Mutating a minibinder against H/ACA ribonucleoprotein complex subunit 2

The target is H/ACA ribonucleoprotein complex subunit 2 from Tubulinosematidae.

Target sequence: MTTSSIDPRATPLASEDQCSQLYTKIKILRNAKNVRIGINEVTKVLNDGKAQLVAIAADIVPFEIIQTLPMICEDKNVSFIFCRSSAALGNATGVNRASACVIFYTNDNEYKRNDKIIKDLKLTLG

Starting binder: SEFLRELREILRSGEDRKPRVKRLLRKFFKEAGVVIDEDGDDDDPNALDPYVDFMLDQIDRYGSYENYLNRRNQ

Backbone model:
Amino acid sequence: MTTSSIDPRATPLASEDQCSQLYTKIKILRNAKNVRIGINEVTKVLNDGKAQLVAIAADIVPFEIIQTLPMICEDKNVSFIFCRSSAALGNATGVNRASACVIFYTNDNEYKRNDKIIKDLKLTLG
Amino acid sequence: SEFLRELREILRSGEDRKPRVKRLLRKFFKEAGVVIDEDGDDDDPNALDPYVDFMLDQIDRYGSYENYLNRRNQ
Repeated sequence: MTTSSIDPRATPLASEDQCSQLYTKIKILRNAKNVRIGINEVTKVLNDGKAQLVAIAADIVPFEIIQTLPMICEDKNVSFIFCRSSAALGNATGVNRASACVIFYTNDNEYKRNDKIIKDLKLTLG
Repeated sequence: SEFLRELREILRSGEDRKPRVKRLLRKFFKEAGVVIDEDGDDDDPNALDPYVDFMLDQIDRYGSYENYLNRRNQ
């Protein structure tokens, strides 16, 4: 028996446990302003050079509208991973809307501990 | 997909590519119910500019959007 709701082009795909850890860190880092949501903001941060990790929802239909995101990440040498639920991504940031993507980034503030949290998350996700 | 069919039509005509692709993407992102811009109105006319710029640049580099996407099949 197979689950076939996830587009096979959504690679690498986070496990259920990895998604749970991802959402937890989003909640923490959102309050510290190390996370942005929404395809426009994510793309801006990718161009800014401070991006560390992008989570992309694999349940977006049609898949082709978000396929450019992995390509931007590869062009900018930024780690990315697909997660299973756009609703869960949006919920983790505290907005009452689904999101196709979330970006973790470093900022110029005094919360250097948050940079370590992002680095440790990237190691956990692989 | 319907998105790819409409995109190919825009690219084939060649006129006003950026605003037309931007409108197309906004249509599909809104139909998917997802946030486009966390700090602004999703209807901001400048929303998606950097995403569309990158997409069109890659299309020009690879010859088509399908060619660009297919480079990941390996």

All structures and effects described here were predicted by computer rather than measured.

The first mutant was G33A, at a binder loop glycine that grazed target R97 and A98. Due to G33A, the predicted interaction was undisturbed. The alanine only brushed target A98, apparently adding little, and the starting binder remained the parent, the best design so far.

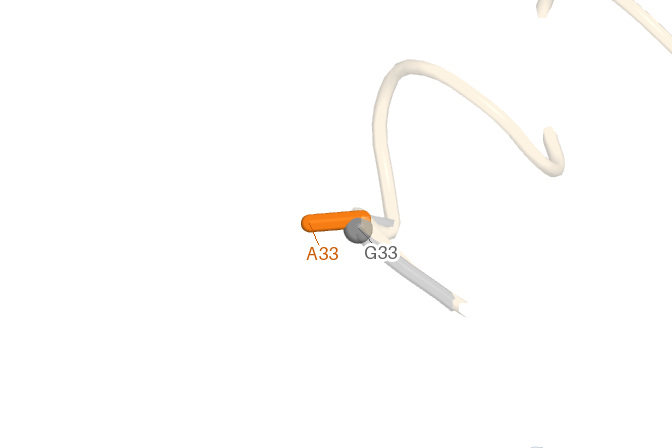
G33A, with no target residue near enough to draw; close-ups show old side chains in gray, new ones in orange and target residues in blue. Each close-up shows one of several predicted models, with close polar atoms joined by dashes; only those that persist from model to model count as bonds in the text.

In V35I/P50A/Q58F, loop residue V35 had lain against target G38 and R97. On helix 3, P50 had touched target T43, and Q58 had lacked a stable contact. These mutations likely favored complex formation, and the mutant became the parent. I35 reached target I37 and S99, A50 kept target T43, and F58 covered target T68, M71, I72 and D75, while binder F54 moved toward target T43, N47 and K76. Covering more surface with aromatic rings plausibly helped, though no mutation was tested alone.

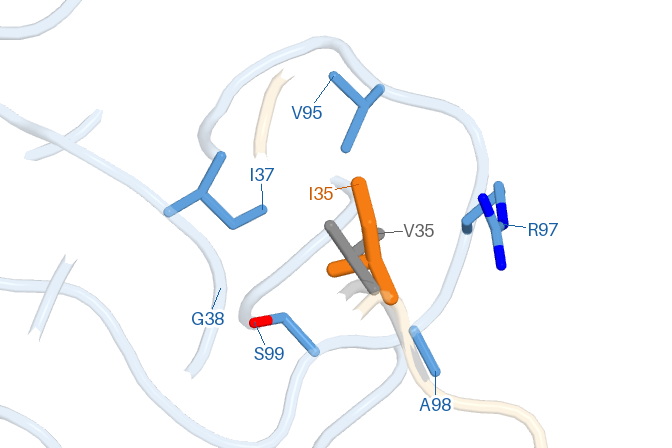
V35I beside target I37, G38, R97, A98 and S99.

N46D changed a loop residue that skimmed target N40. Seemingly, the mutant's predicted affinity matched the parent's. The aspartate found no lasting partner, suggesting a peripheral position, and was not kept.

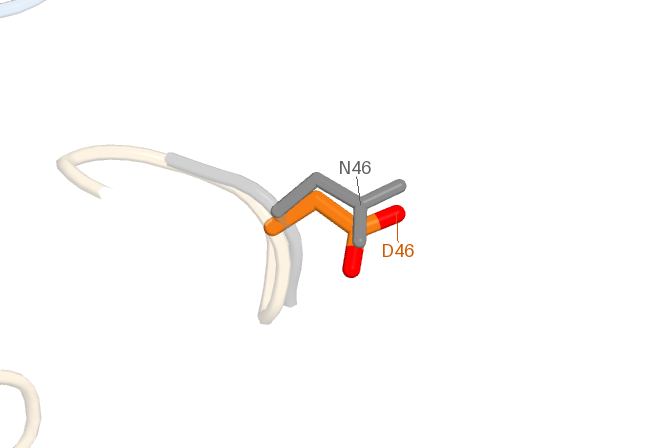
N46D, with no target residue near enough to draw.

F3L/L48N/F54V altered F3 on helix 1, against target P62, E64 and I65; loop residue L48, whose backbone bonded to target N40; and F54, against target T43, N47, I72 and K76. In the model, the combination appeared neutral for binding, so the parent stayed. The binder shifted, L3 kept the same partners, N48 added target K44, and V54 retained target T43 and I72. Gains and losses may have balanced.

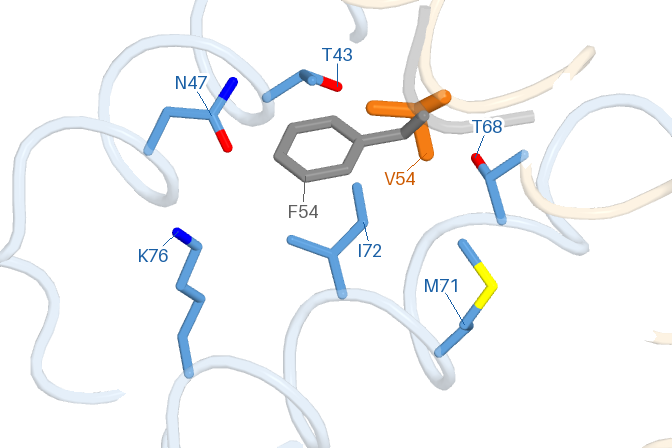
F54V near target T43, N47, T68, I72 and K76.

L69I replaced a helix 4 leucine that just reached target Q67. With L69I, the binder's predicted hold was unchanged, as was the parent. Isoleucine only grazed target E64 and Q67, so its different branching probably mattered little.

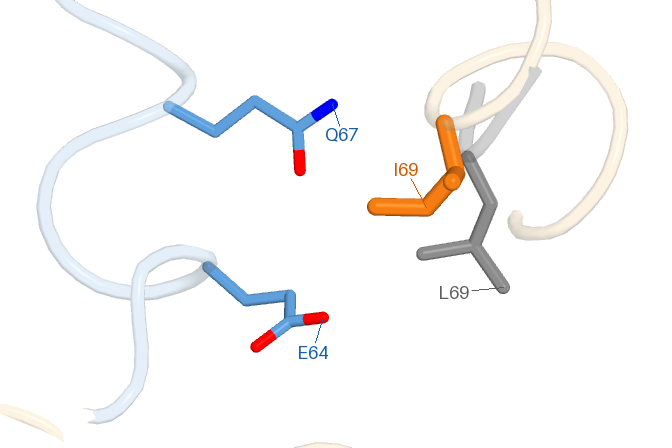
L69I near target E64 and Q67.

I35Y/F54L/F58D changed I35, which rested on target I37, R97 and S99, and both rings lying on target I72. The mutant was predicted to perform worse than the parent and was dropped. Y35 lost target S99 and L54 kept its partners, but D58 gave up the ring's packing and sat near target D75. Lost nonpolar contact and repulsion between acids are plausible causes.

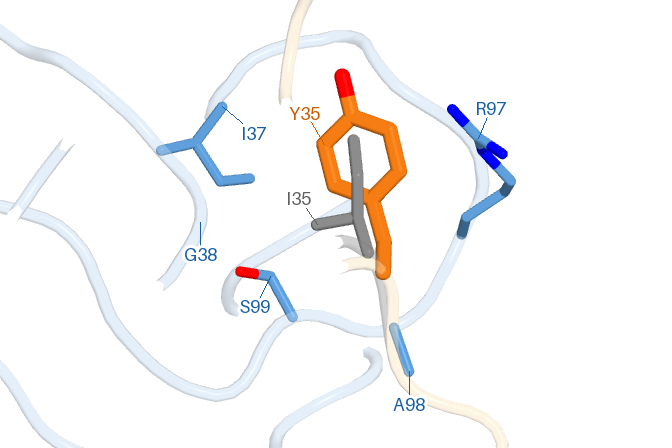
I35Y beside target I37, R97, A98 and S99.

In F28Y/D37N/L69F, F28 on helix 2 had touched target P62 and I65, loop residue D37 had hydrogen-bonded to target N40 near the acidic E41, and L69 had skimmed target Q67. The mutations left the modelled interaction undisturbed and were not adopted. Y28 and N37 kept the packing and the bond, while F69 lay on target R9 and Q67. Binder E38 now sat near target E41, perhaps offsetting the removal of one like charge.

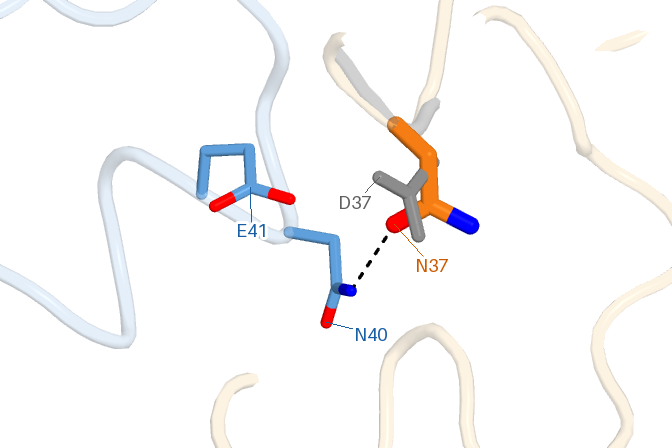
D37N beside target N40 and E41.

D37N/F58M/R61H combined that same loop mutation with changes to F58, spread over target T68, M71, I72 and D75, and to R61 on helix 3, salt-bridged to target D75. The set likely left complex formation unaffected, and the parent stood. N37 still bonded to target N40, but M58 only brushed target M71 and H61 lost the bridge. The contacts do not explain why these losses were tolerated.

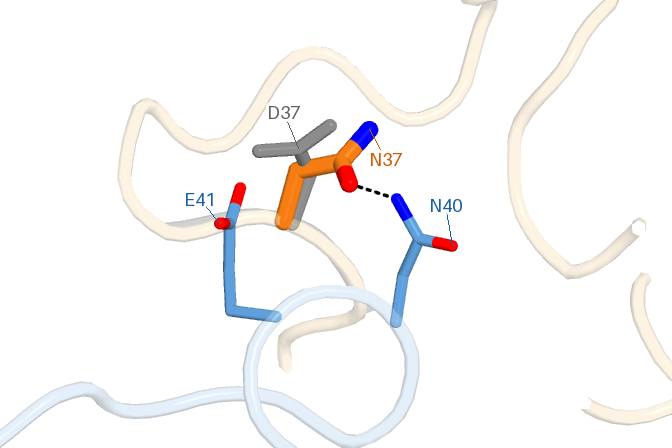
D37N with target N40 and E41.

F29L/A50L/Y51W altered F29 on helix 2, against target I39, I65 and I66, and A50, against target T43. Y51 on helix 3 had nestled among target I39, T43, T68, L69 and I72, bonding to the backbone of target I65. The mutant's predicted affinity was lower than the parent's, and it was discarded. L29 lost target I66, L50 added target K44 and N47, and W51 lost target T68 and I72. Two bulkier neighbors may have spoiled the fit of helix 3.

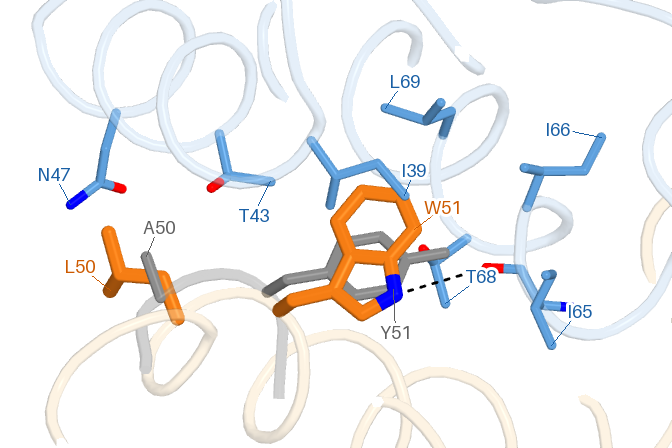
Y51W and A50L near target I39, T43, N47, I65, T68 and L69.

G40D/Y51G/N73W changed the same nestled tyrosine, plus G40 in the loop and N73 on helix 4, neither of which had a regular partner. In the model, it appeared to compromise binding and was set aside. D40 took over binder D42's salt bridge to target R97, and W73 met target R9, but G51 scarcely reached target T43. Emptying that largely hydrophobic site probably outweighed the additions.

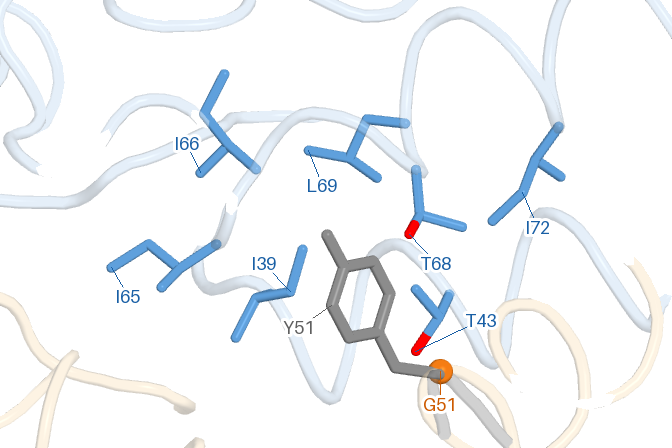
Y51G near target I39, T43, I65, T68, L69 and I72.

F3W/F29L/I35V varied the two phenylalanines touching target I65 and the isoleucine on target I37, R97 and S99. The predicted hold on the target was unchanged, so the parent remained. W3 kept its partners, L29 retained only target I65, and V35 kept target R97 and its backbone bond to target A98. That bond, shared by every variant at 35, may matter more than the side chain.

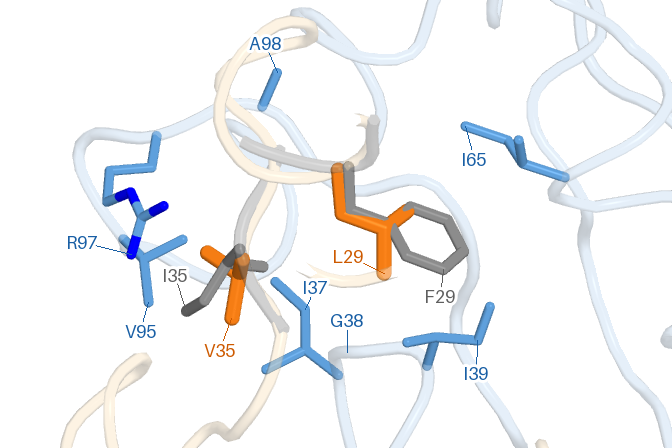
I35V and F29L near target I37, I39, I65, R97 and A98.

In P19K/A50P/F54E, P19 on helix 2 had made no stable contact, A50 had touched target T43, and F54 had spanned target T43, N47, I72 and K76. The mutant was computed to perform on par with the parent and did not replace it. K19 stayed unengaged, P50 added target K44, and E54 kept only target I72. The ring at 54 seemed dispensable here.

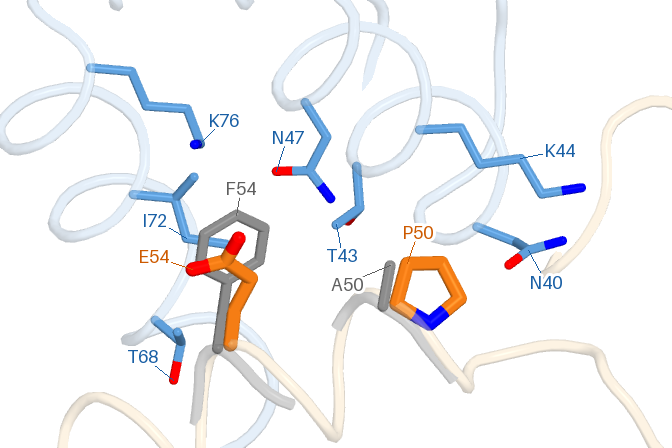
F54E and A50P near target T43, K44, N47, I72 and K76.

F28N/D37T/Y51F changed F28 on target P62 and I65, D37 beside target N40 and E41, and Y51 in its largely hydrophobic site. Due to these mutations, the predicted interaction was reinforced, giving a new parent. N28 kept target I65, T37 rested on target N40 without a negative charge, and F51 preserved the tyrosine's packing without its hydrogen bond. Shedding a hydroxyl that is costly to bury may have helped, as may losing the charge, although D37N had brought no gain in earlier combinations.

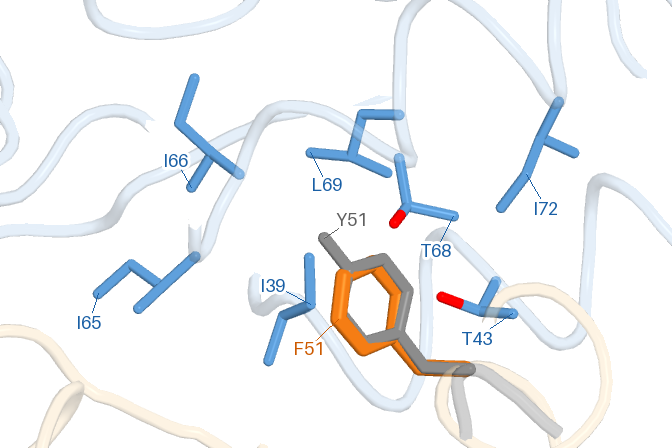
Y51F among target I39, T43, I65, T68, L69 and I72.

F54E/Y68A/R72S altered F54, still spanning target T43 to K76, and two helix 4 residues: Y68, bonded to target T68 and resting on target M71, and R72, grazing target R9. It likely left complex formation unaffected and was not kept. E54 bonded to target N47, A68 kept target M71, and S72 brushed target E74. New backbone bonds to target N40 may have balanced lost loop packing.

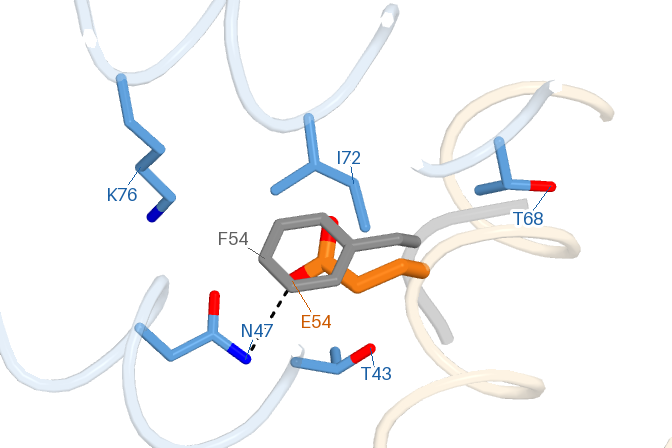
F54E near target T43, N47, I72 and K76.

F51R/F54W/R72A changed the adjacent rings on target T43 and I72, plus the lightly engaged R72. Predicted affinity seemed the same as that of the parent, which stayed. R51 kept target I39, T43 and T68 and bonded to target T68 and the I65 backbone; W54 bonded to target N47, and A72 met target M71. Arginine's long stalk, with its tip bonded, may partly substitute for a ring.

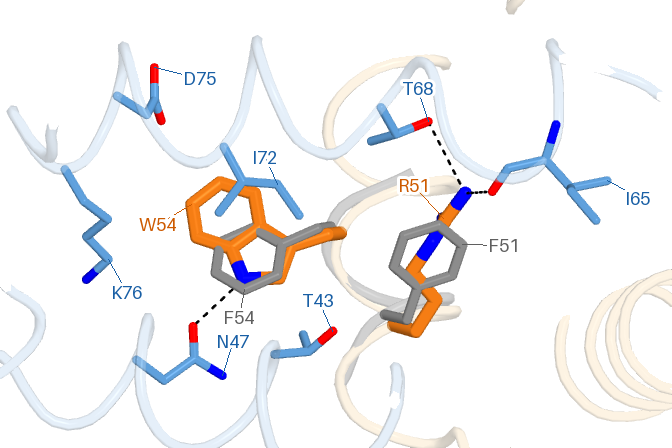
F51R and F54W near target T43, N47, I65, T68, I72 and K76.

In E38K/F58Q/Q74L, loop residue E38 had formed salt bridges with target R30 and R36, F58 had covered target T68, M71, I72 and D75, and terminal Q74 had lacked a partner. In the model, the mutations appeared to compromise binding and were dropped. K38 kept only target E41, Q58 just reached target D75, and L74 stayed free. The charge reversal beside two arginines and the lost ring could both have contributed.

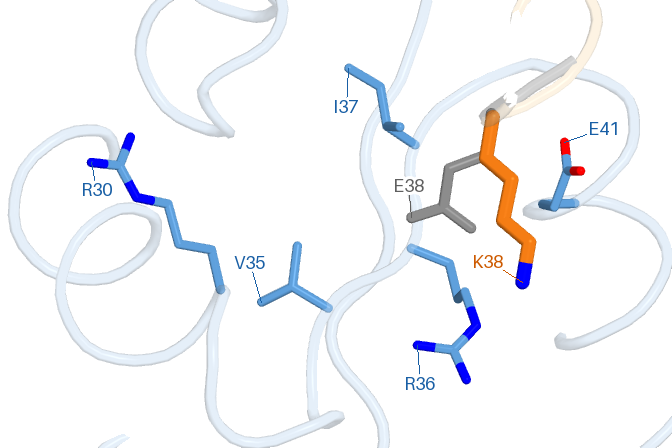
E38K near target R30, R36, I37 and E41.

Y68A alone removed the tyrosine that bonded to target T68 and lay on target M71. With Y68A, the predicted hold tightened, and the mutant became the parent. A68 still touched target M71, while binder Y65 gained packing on target E64 and hydrogen bonds to the side chain and backbone of target T68. The smaller residue probably let Y65 settle in, a benefit that F54E/R72S may have masked earlier.

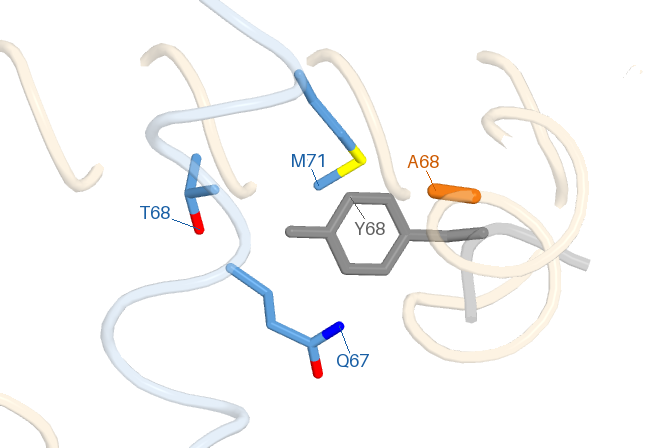
Y68A near target Q67, T68 and M71.

That mutant was the best overall. Carrying F28N/V35I/D37T/P50A/Y51F/Q58F/Y68A, it was predicted to bind far better than the starting design, with a confidently modelled interface.

Final binder: SEFLRELREILRSGEDRKPRVKRLLRKNFKEAGVIITEDGDDDDPNALDAFVDFMLDFIDRYGSYENALNRRNQ

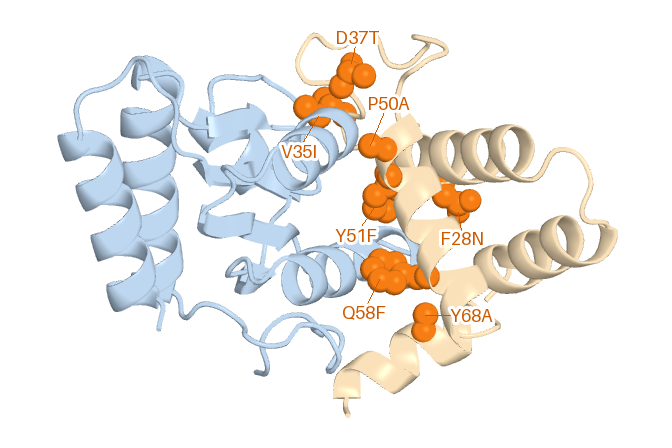
The final complex, with the target in pale blue, the binder in pale orange and side chains that differ from the start as orange spheres.

The predictions favor nonpolar coverage of target I39 and the helical face bearing target I65, T68, L69, M71 and I72. Phenylalanine suits binder positions 51 and 58, with arginine and methionine, respectively, tolerated in combinations. Hydrophobic residues at binder 3 and 29 cover target I65, and a small residue at 68 appears to let binder Y65 bond to target T68. In the binder loop, the favored design keeps backbone bonds from 35 and 36 to target A98, I39 and N40, an uncharged residue at 37, and an acid at 38 facing target R30 and R36. Binder 54 is permissive, and the changes at 33, 46 and 69 offered little. Glycine or tryptophan at 51, aspartate or glutamine at 58, and lysine at 38 are best avoided, though each was seen only alongside other mutations.